# Fitting an antibody to a bacterial toxin

How can an antibody cover exposed hydrophobic side chains while satisfying the polar groups between them? This site on a bacterial toxin mixes aromatic rings with charged residues and loop backbone, and any polar group that is buried needs a partner to replace water. All structures and binding outcomes here are computed, not measured.

Target sequence: MYEWDEDKEARNRAKHRIGFSSVWQFEWDTAVYERDDRYDYGEERFRAFGYIGERPFCLVYTPRGENLRIISLRPMHEKEARRYGISKR

Starting antibody Fv: VH: QVQLVQSGAEVKKPGASVKVSCKASGYTFNTFAISWVRQAPGQGIEWMGWIMANQGLTNYAQKVQGRVTMTTDRSTSTAYMDLRSLRSDDTAVYYCARIGFAIGVPPESPELKAVWGQGTTVTVSS VL: DVVMTQSPLSLPVTLGQPASISCRSSQSVTDSNGNSYLNWFQQRPGQSPRRLIYKNRPDPSGVPDRFSGSGSGTDFTLKISRVEAEDVGFYYCMQSYQTRYTFGGGTKVEIK

Predicted complex (target, then binder):
């Protein structure tokens, strides 16, 4: 159960060349998770680092009732991949 | 068959802590949220929070924020609720339940069937 | 947090007659697609709660046809078309639209 803002999805697609619907292929069971506590967003925000296919992605989301609200989805940077031990396969 | 089996009754003094366990079976534990609710004697149901089994994503009710920690052990498919600094008004039956969302499960999927633990009575008294 | 207000608090009923329980939320629990995140639970004496209505529809596990949910936005109703003796107990609405779930205060259903 995923939801998102359509304007944010369009901006993410333009910037990162991936649409939020790709989250249905995100591999949650092997993902590395981190609470995003850098700012007071007024809600809990999380990052998940995991695979879509053979590529590692950073997914930012927040729980909303029975849905996960998708905030951003992008390929992982090389520094992140090294830090979290997730590389191309 | 999907089951949630909780640990046994506890009697505690004010100021103590209690940790209730909830062992899940019959489904893919990692992708489902487990909610914890409680019901004081003669009172309604109070939601305490949920935890996603995959890596400990949590959300707590405002009333218990700061006193509760929910965790999971994925190797044993067990969820835990730890309530600290107990008061007499924490006396209740505590339930774990799979009544919330699951990651990557389509809407109206049969896998979203609600499941409740049998309840754990926690009594806080001098 | 979303405040859920149930009425009545106590509902004496006659076997075989209809019964209705109201639930009102302090803000909409219906999304832009028309999905209502409003649930109803039944709790018989001494038992764990049982979900009767999931997202304003009969629970996928199967529930007696006499139970139905209606409403949208902020106003919802649980209907029992013909009350049976086994329907005695407490009934709670719950919103799952927001991250923090909230329950209504409950309605006691008892036979006159």
């Amino acid at each position: 159960m995923y939801e998102w803002d359509e304007d944010k999805e369009a901006r993410n697609r333009a910037k990162h060349r991936i649409g939020f619907s790709s989250v249905w292929q995100f591999e949650w069971d092997t993902a590395v998770y981190e609470r995003d506590d850098r700012y007071d967003y007024g809600e809990e925000r999380f990052r998940a680092f995991g695979y879509i296919g053979e590529r590692p992605f950073c997914l930012v989301y927040t729980p909303r009732g029975e849905n996960l609200r998708i905030i951003s989805l992008r390929p992982m940077h090389e520094k992140e991949a090294r830090r979290y031990g997730i590389s191309k396969r | 068959q999907v089951q949630l089996v909780q640990s046994g009754a506890e009697v505690k003094k004010p100021g103590a802590s209690v940790k209730v366990s909830c062992k899940a079976s019959g489904y893919t534990f990692n992708t489902f949220a487990i909610s914890w609710v409680r019901q004081a004697p003669g009172q309604g149901i109070e939601w305490m929070g949920w935890i996603m089994a995959n890596q400990g994503l949590t959300n707590y009710a405002q009333k218990v924020q700061g006193r509760v920690t929910m965790t999971t052990d994925r190797s044993t498919s067990t969820a835990y609720m730890d309530l600290r600094s107990l008061r007499s008004d924490d006396t209740a039956v505590y339930y774990c339940a799979r009544i919330g969302f699951a990651i990557g499960v389509p809407p109206e999927s049969p896998e979203l069937k609600a499941v409740w633990g049998q309840g754990t009575t926690v009594t806080v008294s001098s | 947090d979303v405040v859920m207000t149930q009425s009545p608090l106590s509902l004496p009923v006659t076997l075989g007659q209809p019964a209705s329980i109201s639930c009102r939320s302090s803000q909409s629990v219906t999304d832009s697609n028309g999905n209502s995140y409003l649930n109803w639970f039944q709790q018989r004496p001494g038992q764990s709660p049982r979900r009767l209505i999931y997202k304003n529809r009969p629970d996928p596990s199967g529930v007696p046809d006499r139970f139905s949910g209606s409403g949208s936005g902020t106003d919802f109703t649980l209907k029992i078309s013909r009350v049976e003796a086994e329907d005695v107990g407490f009934y709670y609405c719950m919103q799952s639209y927001q991250t923090r779930y909230t329950f209504g205060g409950g309605t006691k259903v008892e036979i006159k």

H: and L: mark the antibody's heavy and light chains, each numbered sequentially; residues without a prefix belong to the toxin. Each candidate is made from and compared with the parent sequence, the best design so far.

## L:Ser96Arg/L:Tyr97Phe

Q: L:Ser96 grazes Gly65, and L:Tyr97 grazes Arg64. Would you expect arginine and phenylalanine, respectively, to help engagement?

A: No, they should hinder it. No reliable pose emerges, so contacts cannot explain why.

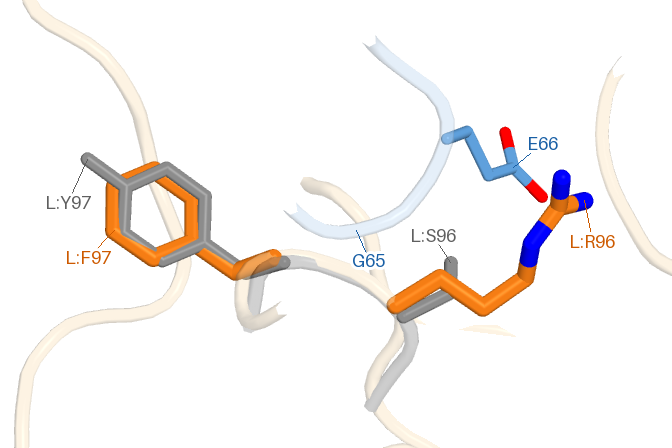
L:Ser96Arg/L:Tyr97Phe overlaid on the parent pose near Gly65 and Glu66, with old side chains gray, new ones orange and target residues blue. These views use one predicted model apiece and draw its polar contacts as dashes; the text goes by what most predictions agree on, which may be fewer bonds.

## L:Lys55Glu/L:Tyr97Trp

Q: L:Lys55 has no steady contact, while L:Tyr97 brushes Arg64. What do a charge reversal and a larger ring do to affinity?

A: They lower predicted affinity. The antibody's placement is uncertain, and neither mutation can be singled out.

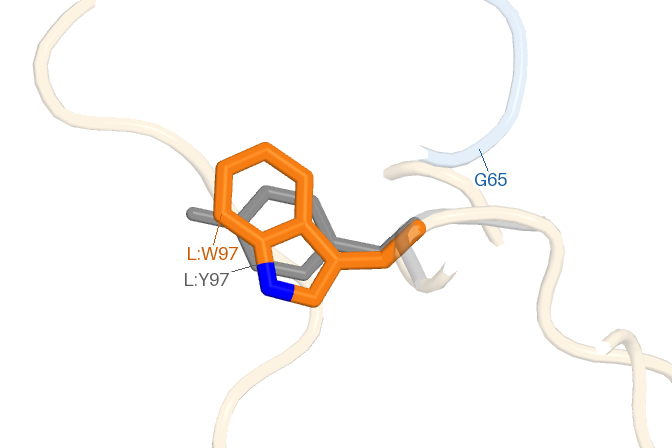
L:Tyr97Trp beside Gly65, overlaid on the parent pose.

## L:Thr99Glu

Q: L:Thr99, in CDR-L3, rests against Pro63. Any binding penalty from glutamate?

A: None; it's a predicted bonus, and this becomes the parent sequence. Glutamate only skims Gly65, but L:Tyr101 and H:Ala102 gain hydrogen bonds to the backbones of Gly65 and Met1. The benefit may come indirectly, from better-seated loops.

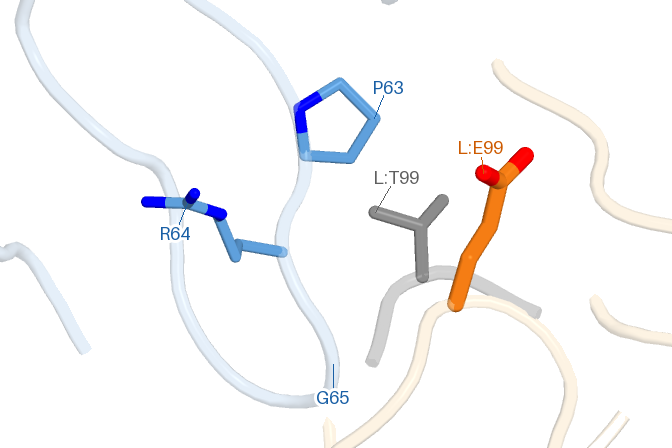
L:Thr99Glu beside Pro63, Arg64 and Gly65.

## H:Asn30Val/L:Tyr101Ser

Q: H:Asn30 brushes Asp29, while L:Tyr101 lies against Gly65 and hydrogen-bonds to its backbone. Any benefit from valine and serine?

A: None. They are a large predicted liability, with no dependable pose. Serine probably cannot match tyrosine's reach, though H:Val30 may contribute.

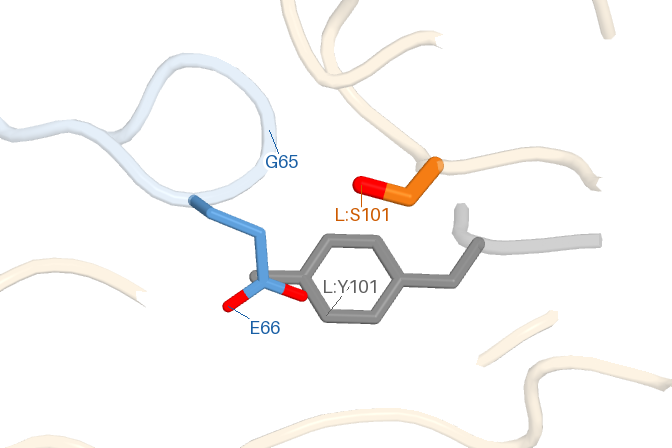
L:Tyr101Ser near Gly65 and Glu66.

## H:Leu57Phe/H:Phe101Pro

Q: H:Leu57 meets Phe46, and H:Phe101 in CDR-H3 covers Glu66, Asn67 and Leu68. Before ordering this candidate, should I expect better or worse binding?

A: Far worse; predicted binding drops, and the pose is unresolved. Proline may distort the loop while removing its aromatic cover, or H:Phe57 may crowd its neighbours.

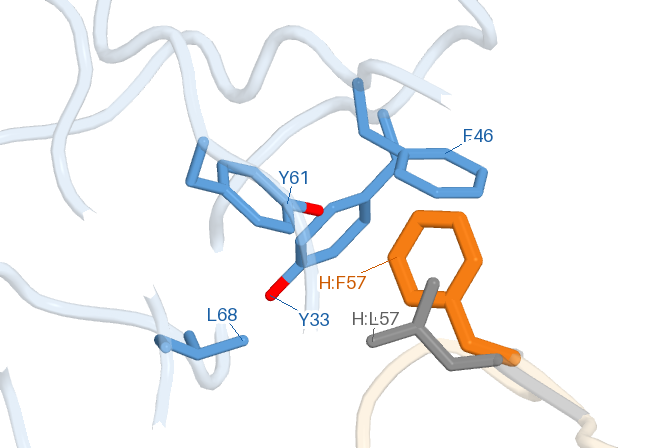
H:Leu57Phe overlaid on the parent pose near Tyr33, Phe46 and Tyr61.

## H:Asn54Gln/H:Gly104Asn

Q: H:Asn54 hydrogen-bonds to Asp29, and H:Gly104 just reaches Tyr2 and Trp24. How does binding shift, if at all, with glutamine and asparagine?

A: Predicted binding shifts upward, and both join the parent sequence. H:Gln54 keeps the bond and adds packing against Trp28 and Tyr33. H:Asn104 nestles against Tyr2 and Trp24, hydrogen-bonding to Tyr2. Both amides plausibly fill space beside rings while satisfying a polar partner.

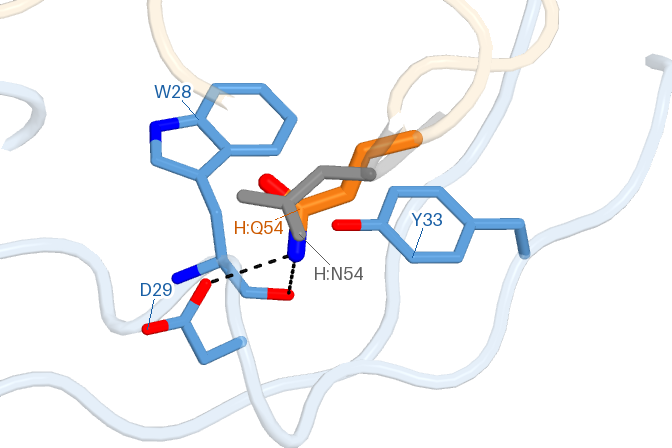
H:Asn54Gln beside Trp28, Asp29 and Tyr33.

## H:Phe101Gly/L:Tyr37Ala

Q: H:Phe101 spans Pro63, Glu66, Asn67 and Leu68; L:Tyr37 touches Glu66 and hydrogen-bonds to Asn67. Would you expect glycine and alanine to help engagement?

A: No, they should hinder it. H:Gly101 makes only a backbone hydrogen bond to Glu66, and L:Ala37 has no steady contact. Removing both rings probably leaves this toxin loop poorly covered.

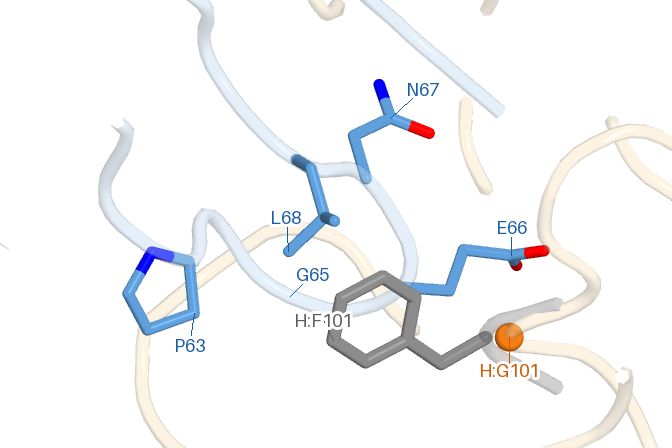
H:Phe101Gly near Pro63, Glu66, Asn67 and Leu68.

## H:Leu57Tyr/H:Asn104Val

Q: H:Leu57 contacts Phe46, Tyr61 and Pro63; H:Asn104 bonds to Tyr2 and touches Trp24. What do tyrosine and valine do to affinity?

A: They sharply lower predicted affinity, leaving no trustworthy pose. Valine's side chain cannot hydrogen-bond and tyrosine may be too bulky, so either could be responsible.

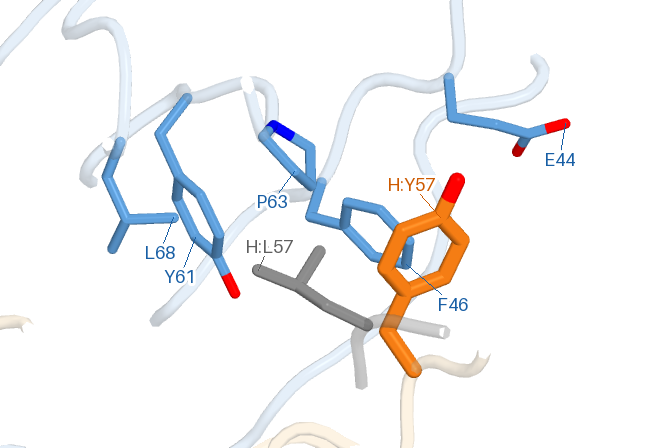
H:Leu57Tyr near Phe46, Tyr61 and Pro63.

## L:Ser96Tyr

Q: L:Ser96 now sits against Glu66 and hydrogen-bonds to it. Any binding penalty from tyrosine?

A: Yes, a predicted penalty. Tyrosine still bonds to Glu66 and adds a backbone bond to Gly65. However, CDR-H2 gives up packing on Trp28 and Tyr33 while gaining it on Phe46 and Glu34, apparently a poor exchange.

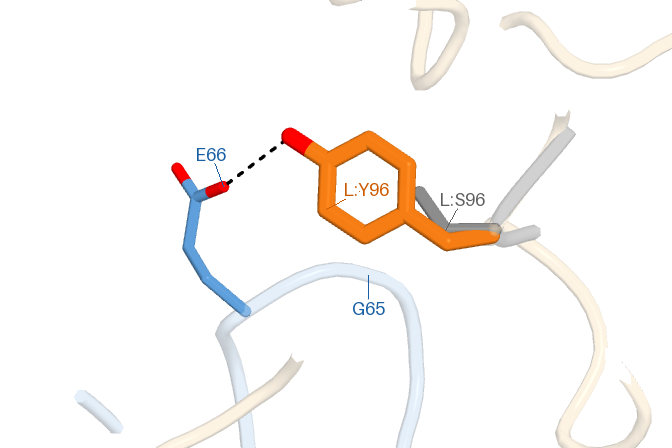
L:Ser96Tyr near Gly65 and Glu66, with the parent overlaid on the new pose.

## H:Thr31Tyr/L:Ser96Tyr

Q: H:Thr31 has no steady partner, while L:Ser96 bonds to Glu66. Any benefit from tyrosine at both?

A: None. The pair is a predicted liability. H:Tyr31 hydrogen-bonds to Asp29 and L:Tyr96 to Gly65 and Glu66, but H:Gln55 loses its Trp28 packing and Tyr61 bond, which may outweigh the additions.

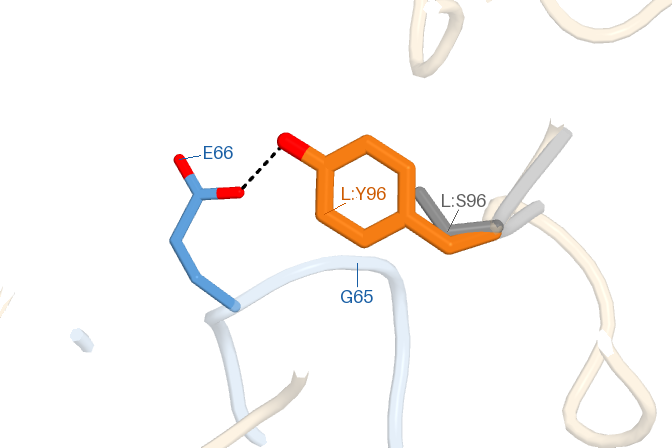
L:Ser96Tyr beside Gly65 and Glu66, with the parent placed on this candidate's pose.

## H:Gln55Asn

Q: H:Gln55 lies against Trp28 and Tyr61, its backbone bonding to the latter. If I order the asparagine version, should it bind better or worse?

A: Worse; modelled binding drops. The pose moves, and H:Asn55 meets Tyr33 instead. The amide is retained, so glutamine's extra carbon of reach seems to matter.

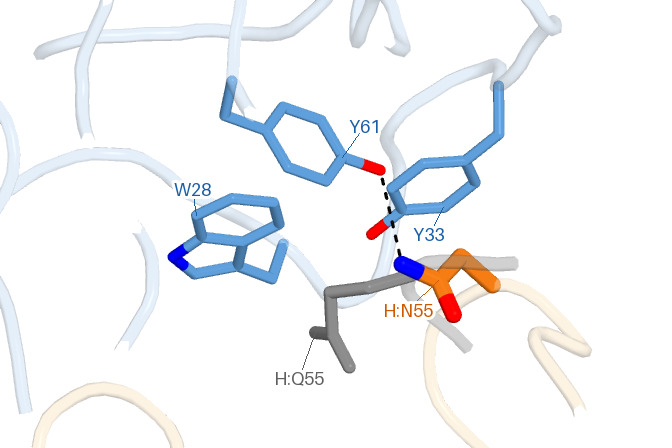
H:Gln55Asn among Trp28, Tyr33 and Tyr61.

## H:Thr58Ala/L:Ser96Tyr

Q: H:Thr58 lacks a steady contact, and L:Ser96 bonds to Glu66. Could you tell me how binding shifts with alanine and tyrosine?

A: Computed binding shifts downward. The backbones of H:Ala58 and L:Tyr96 bond to Arg35 and Gly65, but the antibody repositions. H:Gln55 loses its Trp28 packing and Tyr61 bond, and H:Leu57 leaves Pro63, again suggesting a cost in CDR-H2.

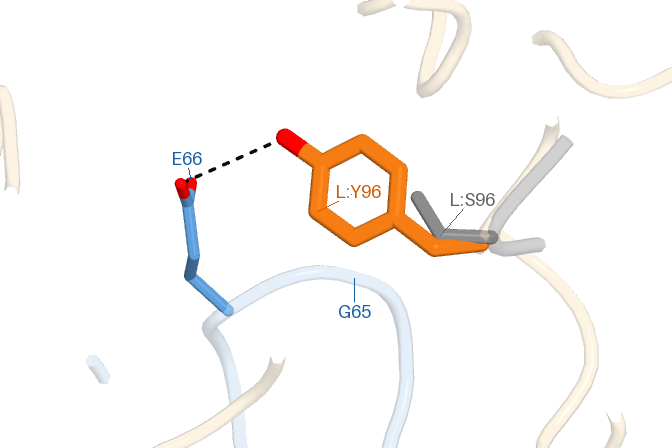
L:Ser96Tyr at Gly65 and Glu66, with the parent superimposed on the new pose.

## L:Lys55Arg

Q: L:Lys55, in CDR-L2, now brushes Glu66. Would you expect arginine to help engagement?

A: No, it should hinder it. Arginine only grazes Met1 and Glu66, forming no salt bridge. H:Ile103 loses contact with Tyr2, a possible cause, though the link is unclear.

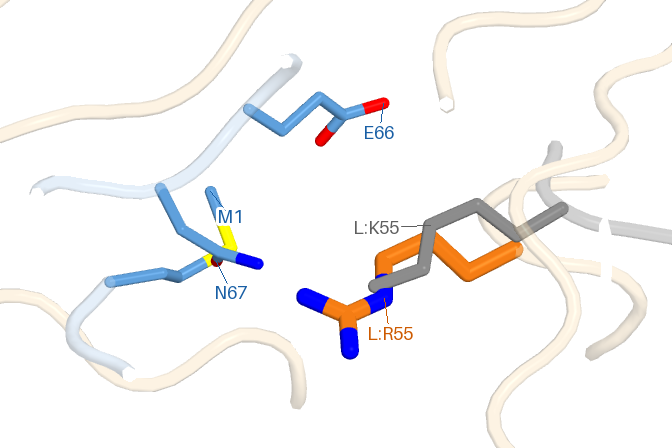
L:Lys55Arg near Met1, Glu66 and Asn67.

## H:Gly56Leu/L:Glu99Asp

Q: H:Gly56 scarcely reaches Phe46, and L:Glu99 skims Gly65. What do leucine and aspartate do to affinity?

A: They raise predicted affinity, and both enter the parent sequence. H:Leu56 covers Tyr33, Glu34 and Phe46, while L:Asp99 touches Pro63 and hydrogen-bonds to the Gly65 backbone. Hydrophobic burial, the shorter acid's fit, or both could explain the gain.

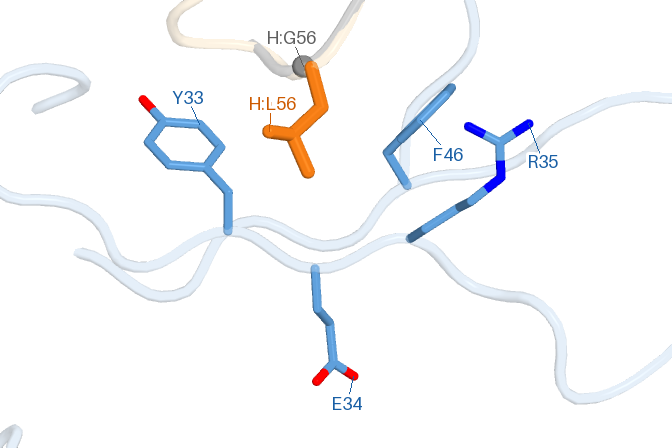
H:Gly56Leu beside Tyr33, Glu34, Arg35 and Phe46.

## H:Leu56Val/H:Phe101Ala

Q: H:Leu56 covers Tyr33, Glu34 and Phe46; H:Phe101 spans Pro63 and Glu66 through Leu68. Any penalty, or bonus, from valine and alanine?

A: A large predicted penalty. Both mutations remove hydrophobic surface, a plausible cause, but there is no reliable pose to confirm it.

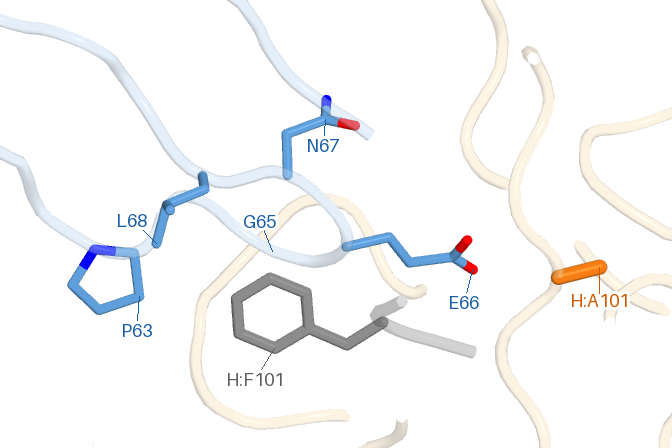
H:Phe101Ala overlaid on the parent pose near Pro63, Glu66 and Leu68.

## H:Asn104Tyr

Q: H:Asn104 fits against Tyr2 and Trp24, hydrogen-bonding to Tyr2. Any binding benefit from tyrosine?

A: None. It's a large predicted liability. The pose moves, the new ring hardly meets either residue, and H:Ile103 loses Tyr2. This aromatic corner seems to suit a compact polar group better than another ring.

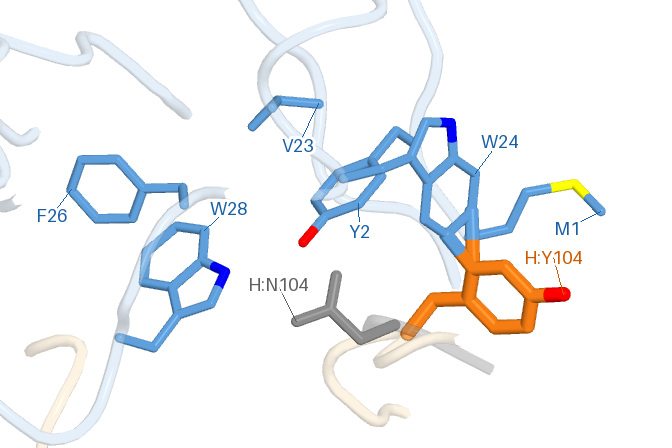
H:Asn104Tyr near Tyr2, Trp24 and Trp28.

## H:Ile103Phe/H:Asn104Val

Q: H:Ile103 contacts Tyr2, Trp28 and Leu68, while H:Asn104 bonds to Tyr2. I'm considering ordering this candidate: should it bind better or worse?

A: Far worse; predicted binding drops. H:Phe103 keeps Tyr2 and Leu68 but misses Trp28, H:Val104 makes only glancing contacts, and H:Phe101 leaves Leu68. Disturbed packing and the missing hydrogen bond may both contribute.

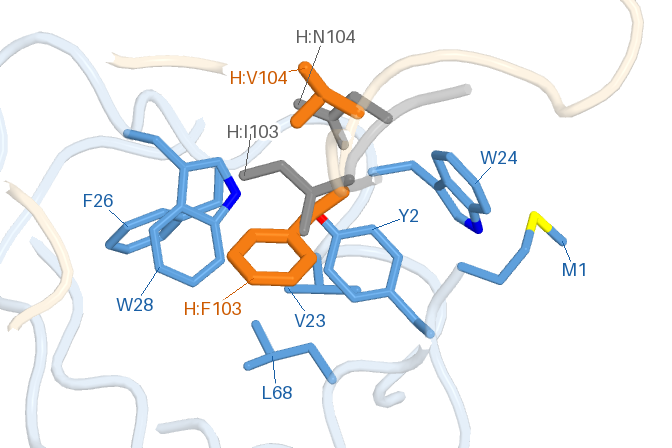
H:Ile103Phe/H:Asn104Val near Tyr2, Trp24, Trp28 and Leu68.

## What this target wants

The best design carries H:Asn54Gln/H:Gly56Leu/H:Gly104Asn/L:Thr99Asp and is predicted to bind far better than the starting antibody, with a confidently modelled interface.

Final sequence: VH: QVQLVQSGAEVKKPGASVKVSCKASGYTFNTFAISWVRQAPGQGIEWMGWIMAQQLLTNYAQKVQGRVTMTTDRSTSTAYMDLRSLRSDDTAVYYCARIGFAINVPPESPELKAVWGQGTTVTVSS VL: DVVMTQSPLSLPVTLGQPASISCRSSQSVTDSNGNSYLNWFQQRPGQSPRRLIYKNRPDPSGVPDRFSGSGSGTDFTLKISRVEAEDVGFYYCMQSYQDRYTFGGGTKVEIK

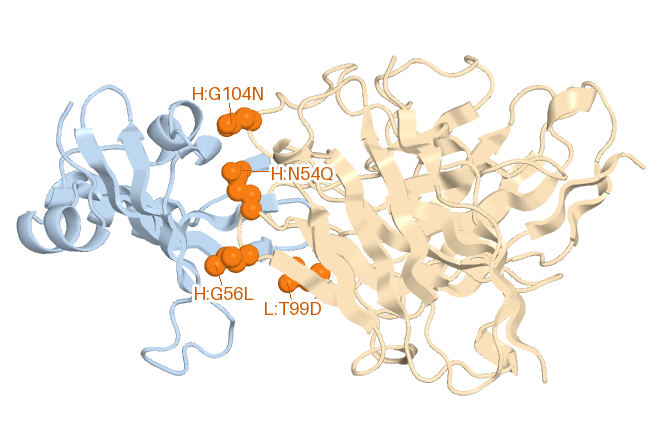
The final complex, with the target pale blue, the antibody pale orange and side chains that differ from the start as orange spheres.

Against Trp28, Tyr33, Phe46 and Tyr61, the predictions favor long amides and aliphatic side chains in CDR-H2: H:Gln54, H:Gln55, H:Leu56 and H:Leu57. Alongside them, H:Trp50 covers Pro63 and H:Arg74 forms a salt bridge with Asp29. In CDR-H3, they favor aromatic H:Phe101 over Pro63 and Glu66 through Leu68, branched H:Ile103 against Tyr2, Trp28 and Leu68, and compact, polar H:Asn104 bonding to Tyr2.

The toxin's loop around Gly65 and Glu66 appears to want hydrogen-bonding partners from the light chain: small L:Ser96, acidic L:Asp99, and L:Tyr37, L:Tyr54 and L:Tyr101.

The predictions argue against tyrosine in place of L:Ser96 or H:Asn104, shortening H:Gln55, and swapping L:Lys55 for arginine. Replacing H:Phe101 or L:Tyr101 and enlarging H:Leu57 also look unfavorable, although those mutations appear only in pairs. Overall, they favor added contacts that leave the existing packing in CDR-H2 and CDR-H3 largely intact.